Student: The target is NLR family, CARD domain-containing 3, from Jimgerdemannia flammicorona, possibly just one domain: MCSSVDNCIGEKGAIALADVLKMNTGLQNLNLEWNGVGEKGVIALADALKTNTGLQNLNLDYNGVGKKGVIALAEARIANKICL

The starting design is a 93-residue minibinder: EPEKEALLKIIFKKDEDIGRSKIFPGILSEDGEYYTFTFKSGNTLTLEAKDLEPIEPNVLKYKNPDKIDYIIDGDEIIKKEDIEEIEIYELPQ

The two are predicted to dock like this:
């Protein structure tokens, strides 16, 4: 669980990972369950996924996604049909 | 509009202050009186349309989460006592 920073990437980590995903199309599955991704992290990941065609599955369960995060994921899903 | 892709968001009571949630992709259909959300597993959640309130474009909030005893998606069971909010985000097109 991400109640203390034990093995969580956090919001800033998720933003950094999004930047990696813009350039790395080899990763097919990404599980960020319980990682403290946060609304801004989800938005950044969703934006990367609009152009990343390699990622097939993304698990964001039990993160603080926020309303804006879900909207960003919906837009990315339309653009690139990712599997949540 | 018969069927749309949608995202079902469940917000859980125990982690409210950090906004813990789970998002389920699926298909939303409407027959005028009911909305039915079909999970990837094939399980369904049927909600009376009168209980769904548009809160933003393409976002519906379910006003009566207390009416739901369980949400089932394959092997996963979400109990009433854990549910704080349910929202449905309709995908355009």
């Amino acid at each position: 669980m991400c109640s203390s920073v034990d093995n969580c990437i956090g919001e800033k980590g998720a933003i950094a990972l999004a930047d990696v995903l813009k350039m790395n199309t080899g990763l097919q599955n990404l599980n960020l369950e319980w990682n403290g991704v946060g609304e801004k992290g989800v938005i950044a990941l969703a934006d990367a996924l609009k152009t990343n065609t390699g990622l097939q599955n993304l698990n964001l369960d039990y993160n603080g996604v926020g309303k804006k995060g879900v909207i960003a994921l919906a837009e990315a899903r339309i653009a690139n049909k990712i599997c949540l | 509009e018969p069927e749309k892709e949608a995202l079902l968001k469940i917000i859980f009571k125990k982690d409210e202050d950090i906004g813990r949630s789970k998002i389920f992709p699926g298909i939303l259909s409407e027959d005028g009186e009911y909305y039915t959300f079909t999970f990837k597993s094939g399980n369904t959640l049927t909600l009376e349309a009168k209980d769904l309130e548009p809160i933003e474009p393409n976002v519906l909030k379910y006003k009566n989460p207390d009416k739901i005893d369980y949400i089932i998606d394959g092997d996963e069971i979400i109990k009433k006592e854990d549910i704080e909010e349910i929202e449905i985000y309709e995908l355009p097109q």

Where do they meet?

Tutor: All structures and outcomes here are computed, with binding judged from predicted interfaces rather than measured. Binder residues L7, I23, Y89 and L91 cover a largely hydrophobic helical face around target V70, L73, A74 and I78. The binder's second strand runs along the target loop carrying D61, Y62 and N63. Binder E5 and E56 form salt bridges with target R77 and K67, respectively.

Student: The first candidate combines K9Y, D15L, R20Q and S21F. Originally, K9 touches target V70, D15 grazes W34, R20 contacts W34 and Y62, and S21 hydrogen-bonds with the backbone of Y62 and N63. True or false: this candidate and the start bind about equally?

Tutor: True, as predicted, so the start remains the running best. Y9 keeps target V70, L15 has no lasting contact, Q20 touches Y62 and bonds to N63, and F21 reaches V65 and V70. Binder L7, I23 and P25 each lose a hydrophobic contact, so gains and losses may cancel.

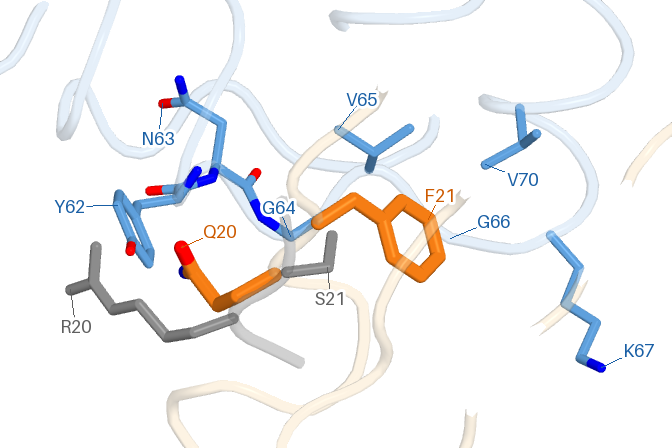
S21F and R20Q near target Y62, N63, V65 and V70, with old side chains gray, new ones orange and target residues blue. Throughout, dashed lines are the polar contacts of just the one model drawn; some don't hold up in repeat predictions, and the text doesn't count them.

Student: Binder E76, in strand 8, grazes target Y62. Is binding diminished with E76R?

Tutor: Yes, predicted binding is diminished. The candidate has no reliable placement on the target, so contacts cannot explain why.

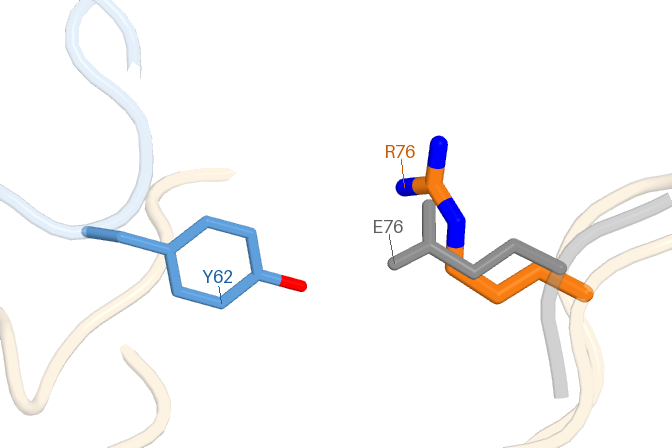
E76R beside target Y62.

Student: Take S21M, I23F, E56Q and L91F. S21 bonds to the target loop, I23 touches target V65 and V70, E56 pairs with K67, and L91 covers A74, R77 and I78. Which binds more tightly, this candidate or the running best?

Tutor: The running best, by prediction. The candidate's position is uncertain. Bulkier side chains or a lost charge pair could be responsible, but no substitution is isolated.

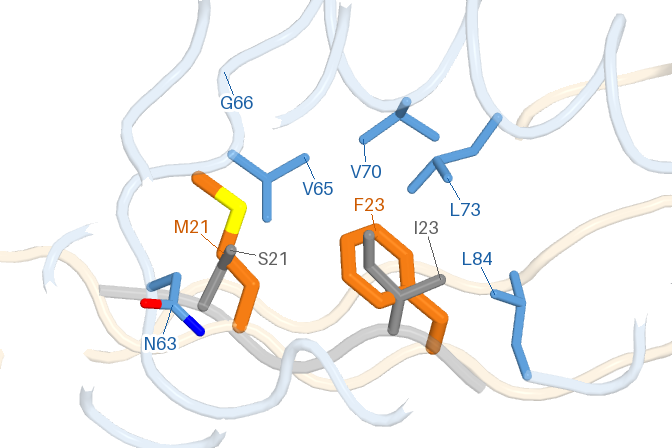
I23F and S21M overlaid on the earlier pose, near target N63, V65, V70 and L73.

Student: Binder E87, in strand 9, brushes target K67. Any binding penalty from E87L?

Tutor: Yes, a predicted penalty, with no dependable pose. Perhaps the negative charge complements K67 even without close contact.

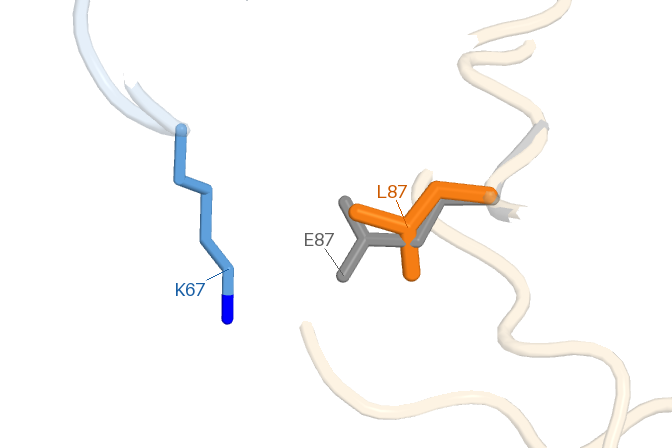
E87L overlaid on the earlier pose, beside target K67.

Student: Binder loop residue R20 lies against target W34 and Y62 and bonds to the latter's backbone. Does R20K retain, exceed or fall short of the running best's binding?

Tutor: It is predicted to retain it, and R20 stays. Lysine touches both rings without the hydrogen bond, suggesting that this bond is dispensable here.

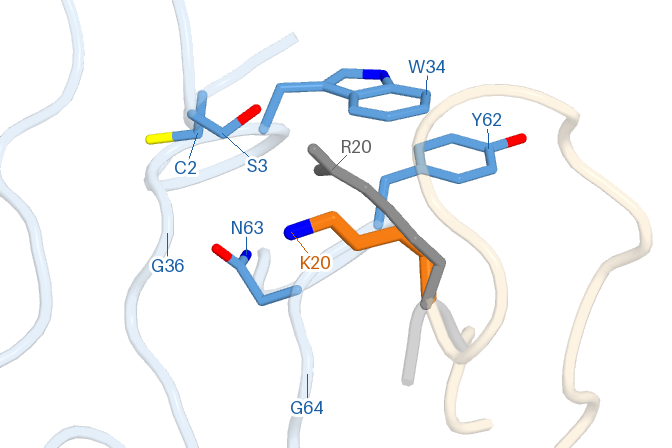
R20K near target W34, Y62 and N63.

Student: Binder K22, in strand 2, forms a salt bridge with target D61. If we make K22Y, do we lose affinity?

Tutor: Yes, predicted affinity falls. No trustworthy pose emerges, though a bulky neutral ring plausibly suits the space beside D61 poorly.

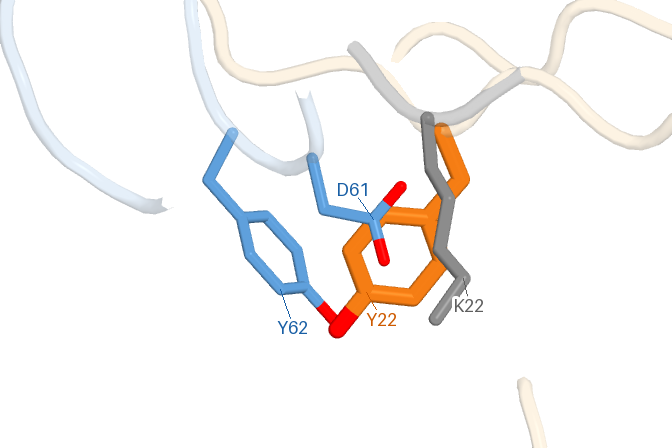
K22Y overlaid on the earlier pose, near target D61 and Y62.

Student: Binder K9, in strand 1, touches target V70. True or false: the K9R candidate and the running best bind about equally?

Tutor: False; the candidate is predicted to bind better and becomes the running best. R9 contacts target G66 as well as V70, although binder S21 loses a hydrogen bond to N63. Arginine's longer reach may cover the start of the helix better while preserving the charge.

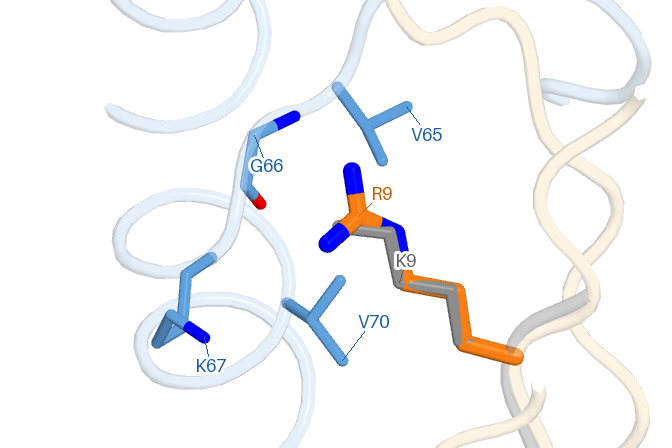
K9R near target G66, K67 and V70.

Student: With R9 in place, binder E76 still grazes target Y62. Does E76R diminish binding here?

Tutor: Yes, modelled binding is diminished. The placement is again too uncertain to supply a reason.

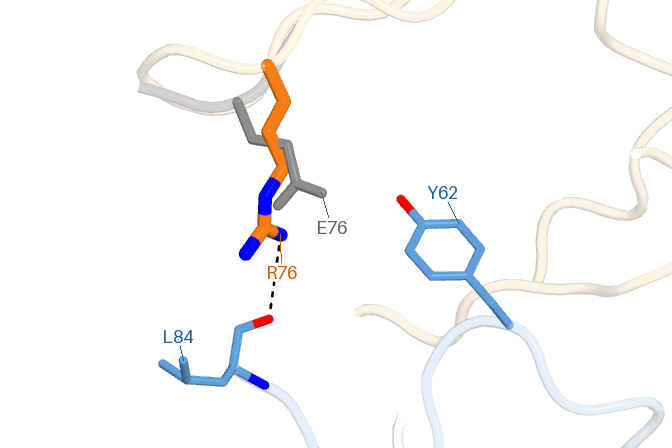
E76R with target Y62 and L84.

Student: Binder P25, in strand 2, rests against target L84. Which binds more tightly, the P25S candidate or the running best?

Tutor: The candidate, by prediction, so S25 is carried forward. Serine only brushes target R77, while binder K22 gains contact with Y62, K40 gains N59, and I23 loses V65. Removing proline frees a backbone NH and may let the strand settle differently.

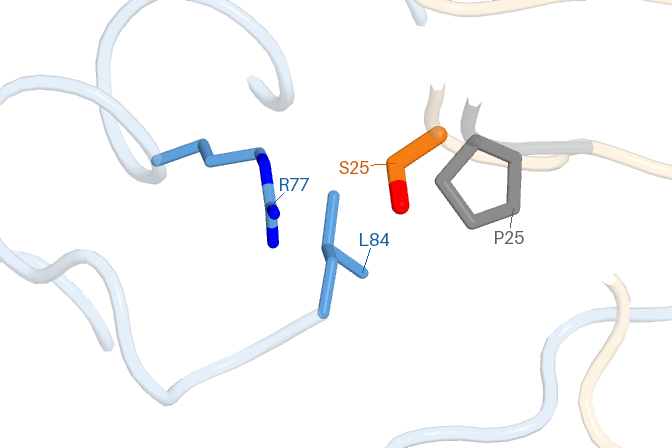
P25S near target R77 and L84.

Student: In this running best, binder E76 touches and hydrogen-bonds to target Y62. Any penalty from E76R?

Tutor: Yes, a large predicted penalty. R76 still touches Y62 and forms a salt bridge with target E33, but the hydrogen bond disappears. That new charge pair apparently does not repay the cost.

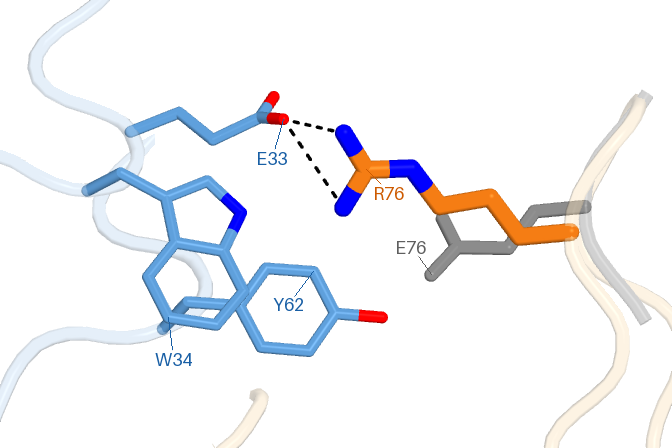
E76R near target E33, W34 and Y62.

Student: Consider R20H, E76R, L91P and P92G. R20 contacts target W34, Y62 and N63, E76 bonds to Y62, and L91 and P92 cover the helix around I78. Does this candidate retain, exceed or fall short of the running best's binding?

Tutor: It falls far short in the prediction, without a credible pose. Shortening side chains at both the aromatic patch and the helix may contribute, but E76R alone already carries a large penalty in this design.

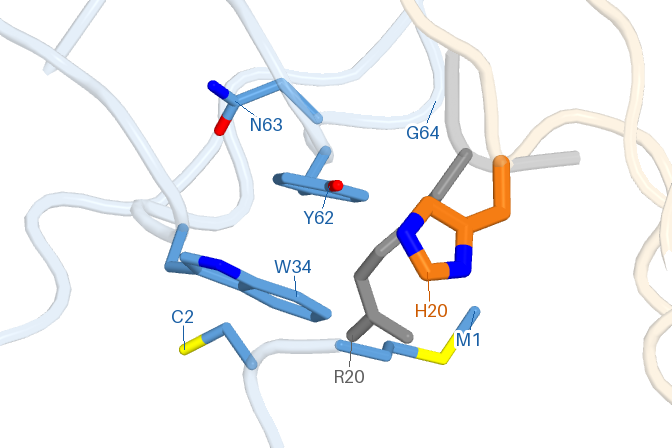
R20H near target W34, Y62 and N63.

Student: Next are I18T, K22N, E76R and E84D. Binder I18 and E84 have no lasting target contact, K22 pairs with target D61 and touches Y62, and E76 bonds to Y62. Do we lose affinity?

Tutor: No, predicted affinity rises greatly, and all four substitutions enter the running best. N22 touches target D61 and bonds to the Y62 backbone, while R76 takes over the D61 salt bridge. T18 and D84 make no stable contact. Binder S25 gains backbone pairing with target L84 and I23 gains V65 and L73, though some contacts go, including S21's bond to Y62. Arginine at 76 may help only once K22 stops competing for D61. That would fit its earlier results, but no substitution can take the credit alone.

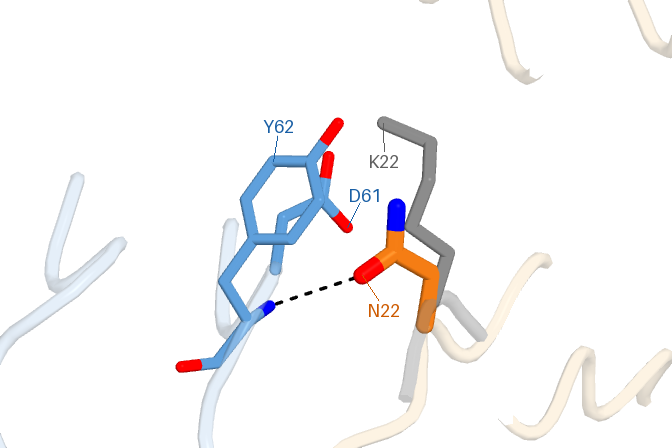
K22N beside target D61 and Y62.

Student: Binder loop residue G19 brushes target N63 and G64. True or false: the G19N candidate and the running best bind about equally?

Tutor: False; its predicted binding is far worse. N19 merely grazes G64. Binder S21 regains its bond to target Y62, but S25 loses its bonds to L84 and K40 its bond to N57. Glycine may permit a loop shape that aligns the following strand.

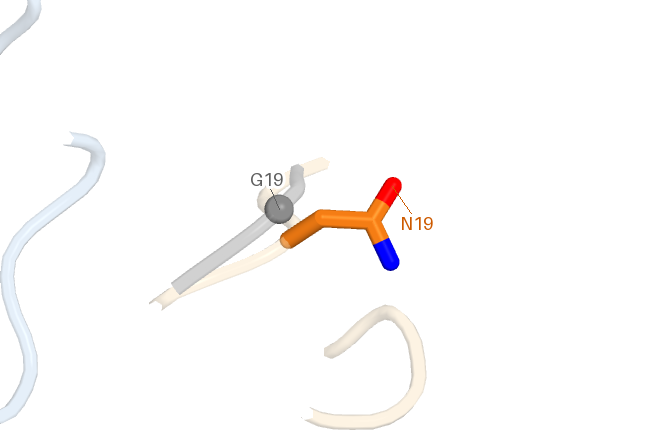
G19N, with no target residue close enough to be drawn.

Student: Now N22I, K40Y, E56V and P92G. N22 bonds to target Y62, K40 bonds to N57, E56 pairs with K67, and P92 touches I78. Is binding diminished?

Tutor: Yes, greatly, according to the prediction. I22 touches target D61 and Y62 without the hydrogen bond, Y40 switches to R77, V56 loses contact, and G92 scarcely reaches I78. Binder E87 now pairs with K67. The lost polar contacts may outweigh their replacements, though the four effects cannot be separated.

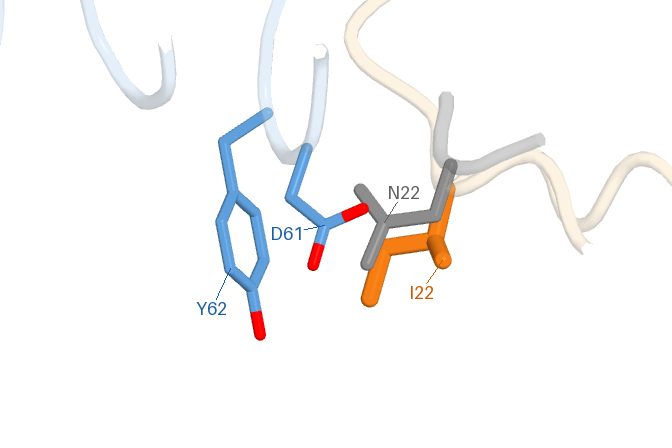
N22I beside target D61 and Y62.

Student: Binder Q93, at the chain's end, has no lasting target contact. Which binds more tightly, the Q93T candidate or the running best?

Tutor: Neither; they look equivalent in the prediction, so Q93 stays. Threonine also makes no stable contact, which probably explains the indifference.

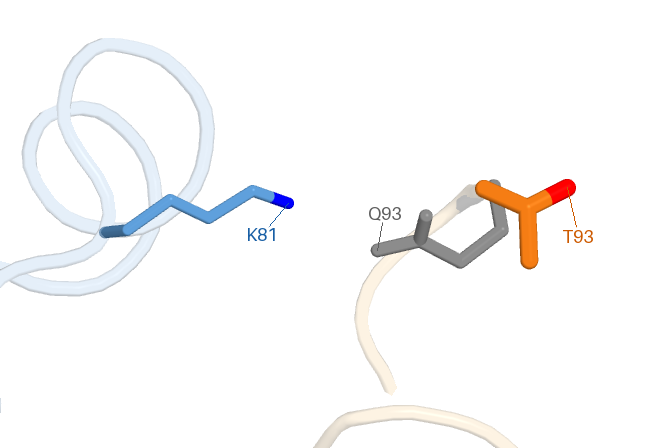
Q93T with target K81.

Student: Take R9E, F12I, R76K and Y89F. R9 touches target G66 and V70, F12 touches Y62, R76 pairs with D61, and Y89 touches V70. Any binding penalty?

Tutor: Yes, a large computed penalty. E9 keeps only target V70, I12 keeps Y62, K76 pairs with E33 and D61, and F89 touches K67 and V70. The binder's hydrogen bonds to L84 and N57 vanish. Losing arginine's reach or charge at position 9 may contribute, but it is not isolated here.

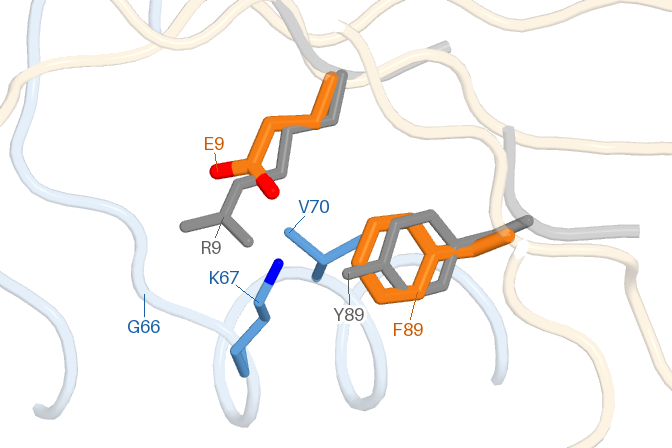
R9E and Y89F near target G66, K67 and V70.

Student: R9D alone replaces that arginine against target G66 and V70. Does it retain, exceed or fall short of the running best's binding?

Tutor: It is predicted to fall far short, with no reliable placement. Aspartate may be too short and polar to cover V70, and it generally suits strands poorly. Having target K67 nearby is apparently not enough to favor an acid.

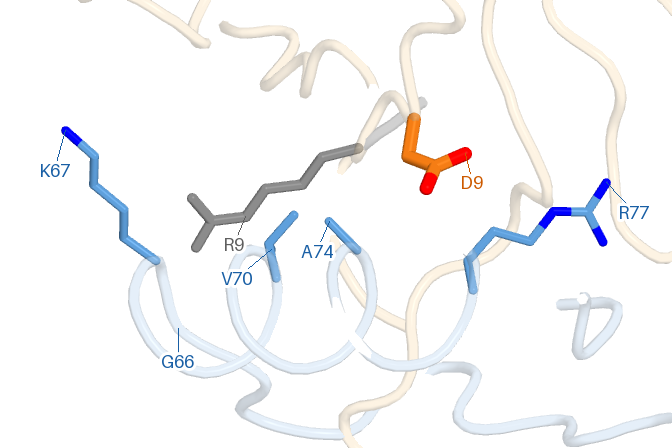
R9D overlaid on the earlier pose, near target G66, K67 and V70.

Student: Which design is best overall?

Tutor: The one carrying K9R, I18T, K22N, P25S, E76R and E84D. It is predicted to bind far better than the start, with a confidently modelled interface: EPEKEALLRIIFKKDEDTGRSNIFSGILSEDGEYYTFTFKSGNTLTLEAKDLEPIEPNVLKYKNPDKIDYIIDGDRIIKKEDIDEIEIYELPQ

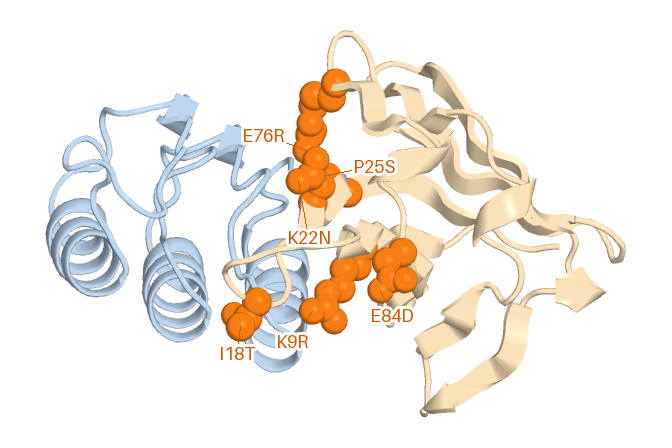
The whole final complex, with the target pale blue, the binder pale orange and side chains that differ from the start as orange spheres.

Student: What does this target want from a binder?

Tutor: The predictions favor hydrophobic cover of the target helix from binder L7, I23, Y89, L91 and P92, with arginine at 9 reaching target G66 and V70. Acidic E5 and E56 complement target R77 and K67. Several of these roles rest on modelled contacts rather than single substitutions.

Along the target's loops, they favor backbone hydrogen bonds: binder S21 to N63, N22 to Y62, and S25, in place of proline, to L84. Binder F12 lies against target Y62, a long basic side chain at 20 covers W34 and Y62, and K40 bonds to N57. Arginine at 76 pairs with target D61, but is favored only in the combination that includes N22.

They disfavor an acid at binder position 9, asparagine in place of G19, tyrosine at 22, leucine in place of E87, and arginine at 76 while K22 remains.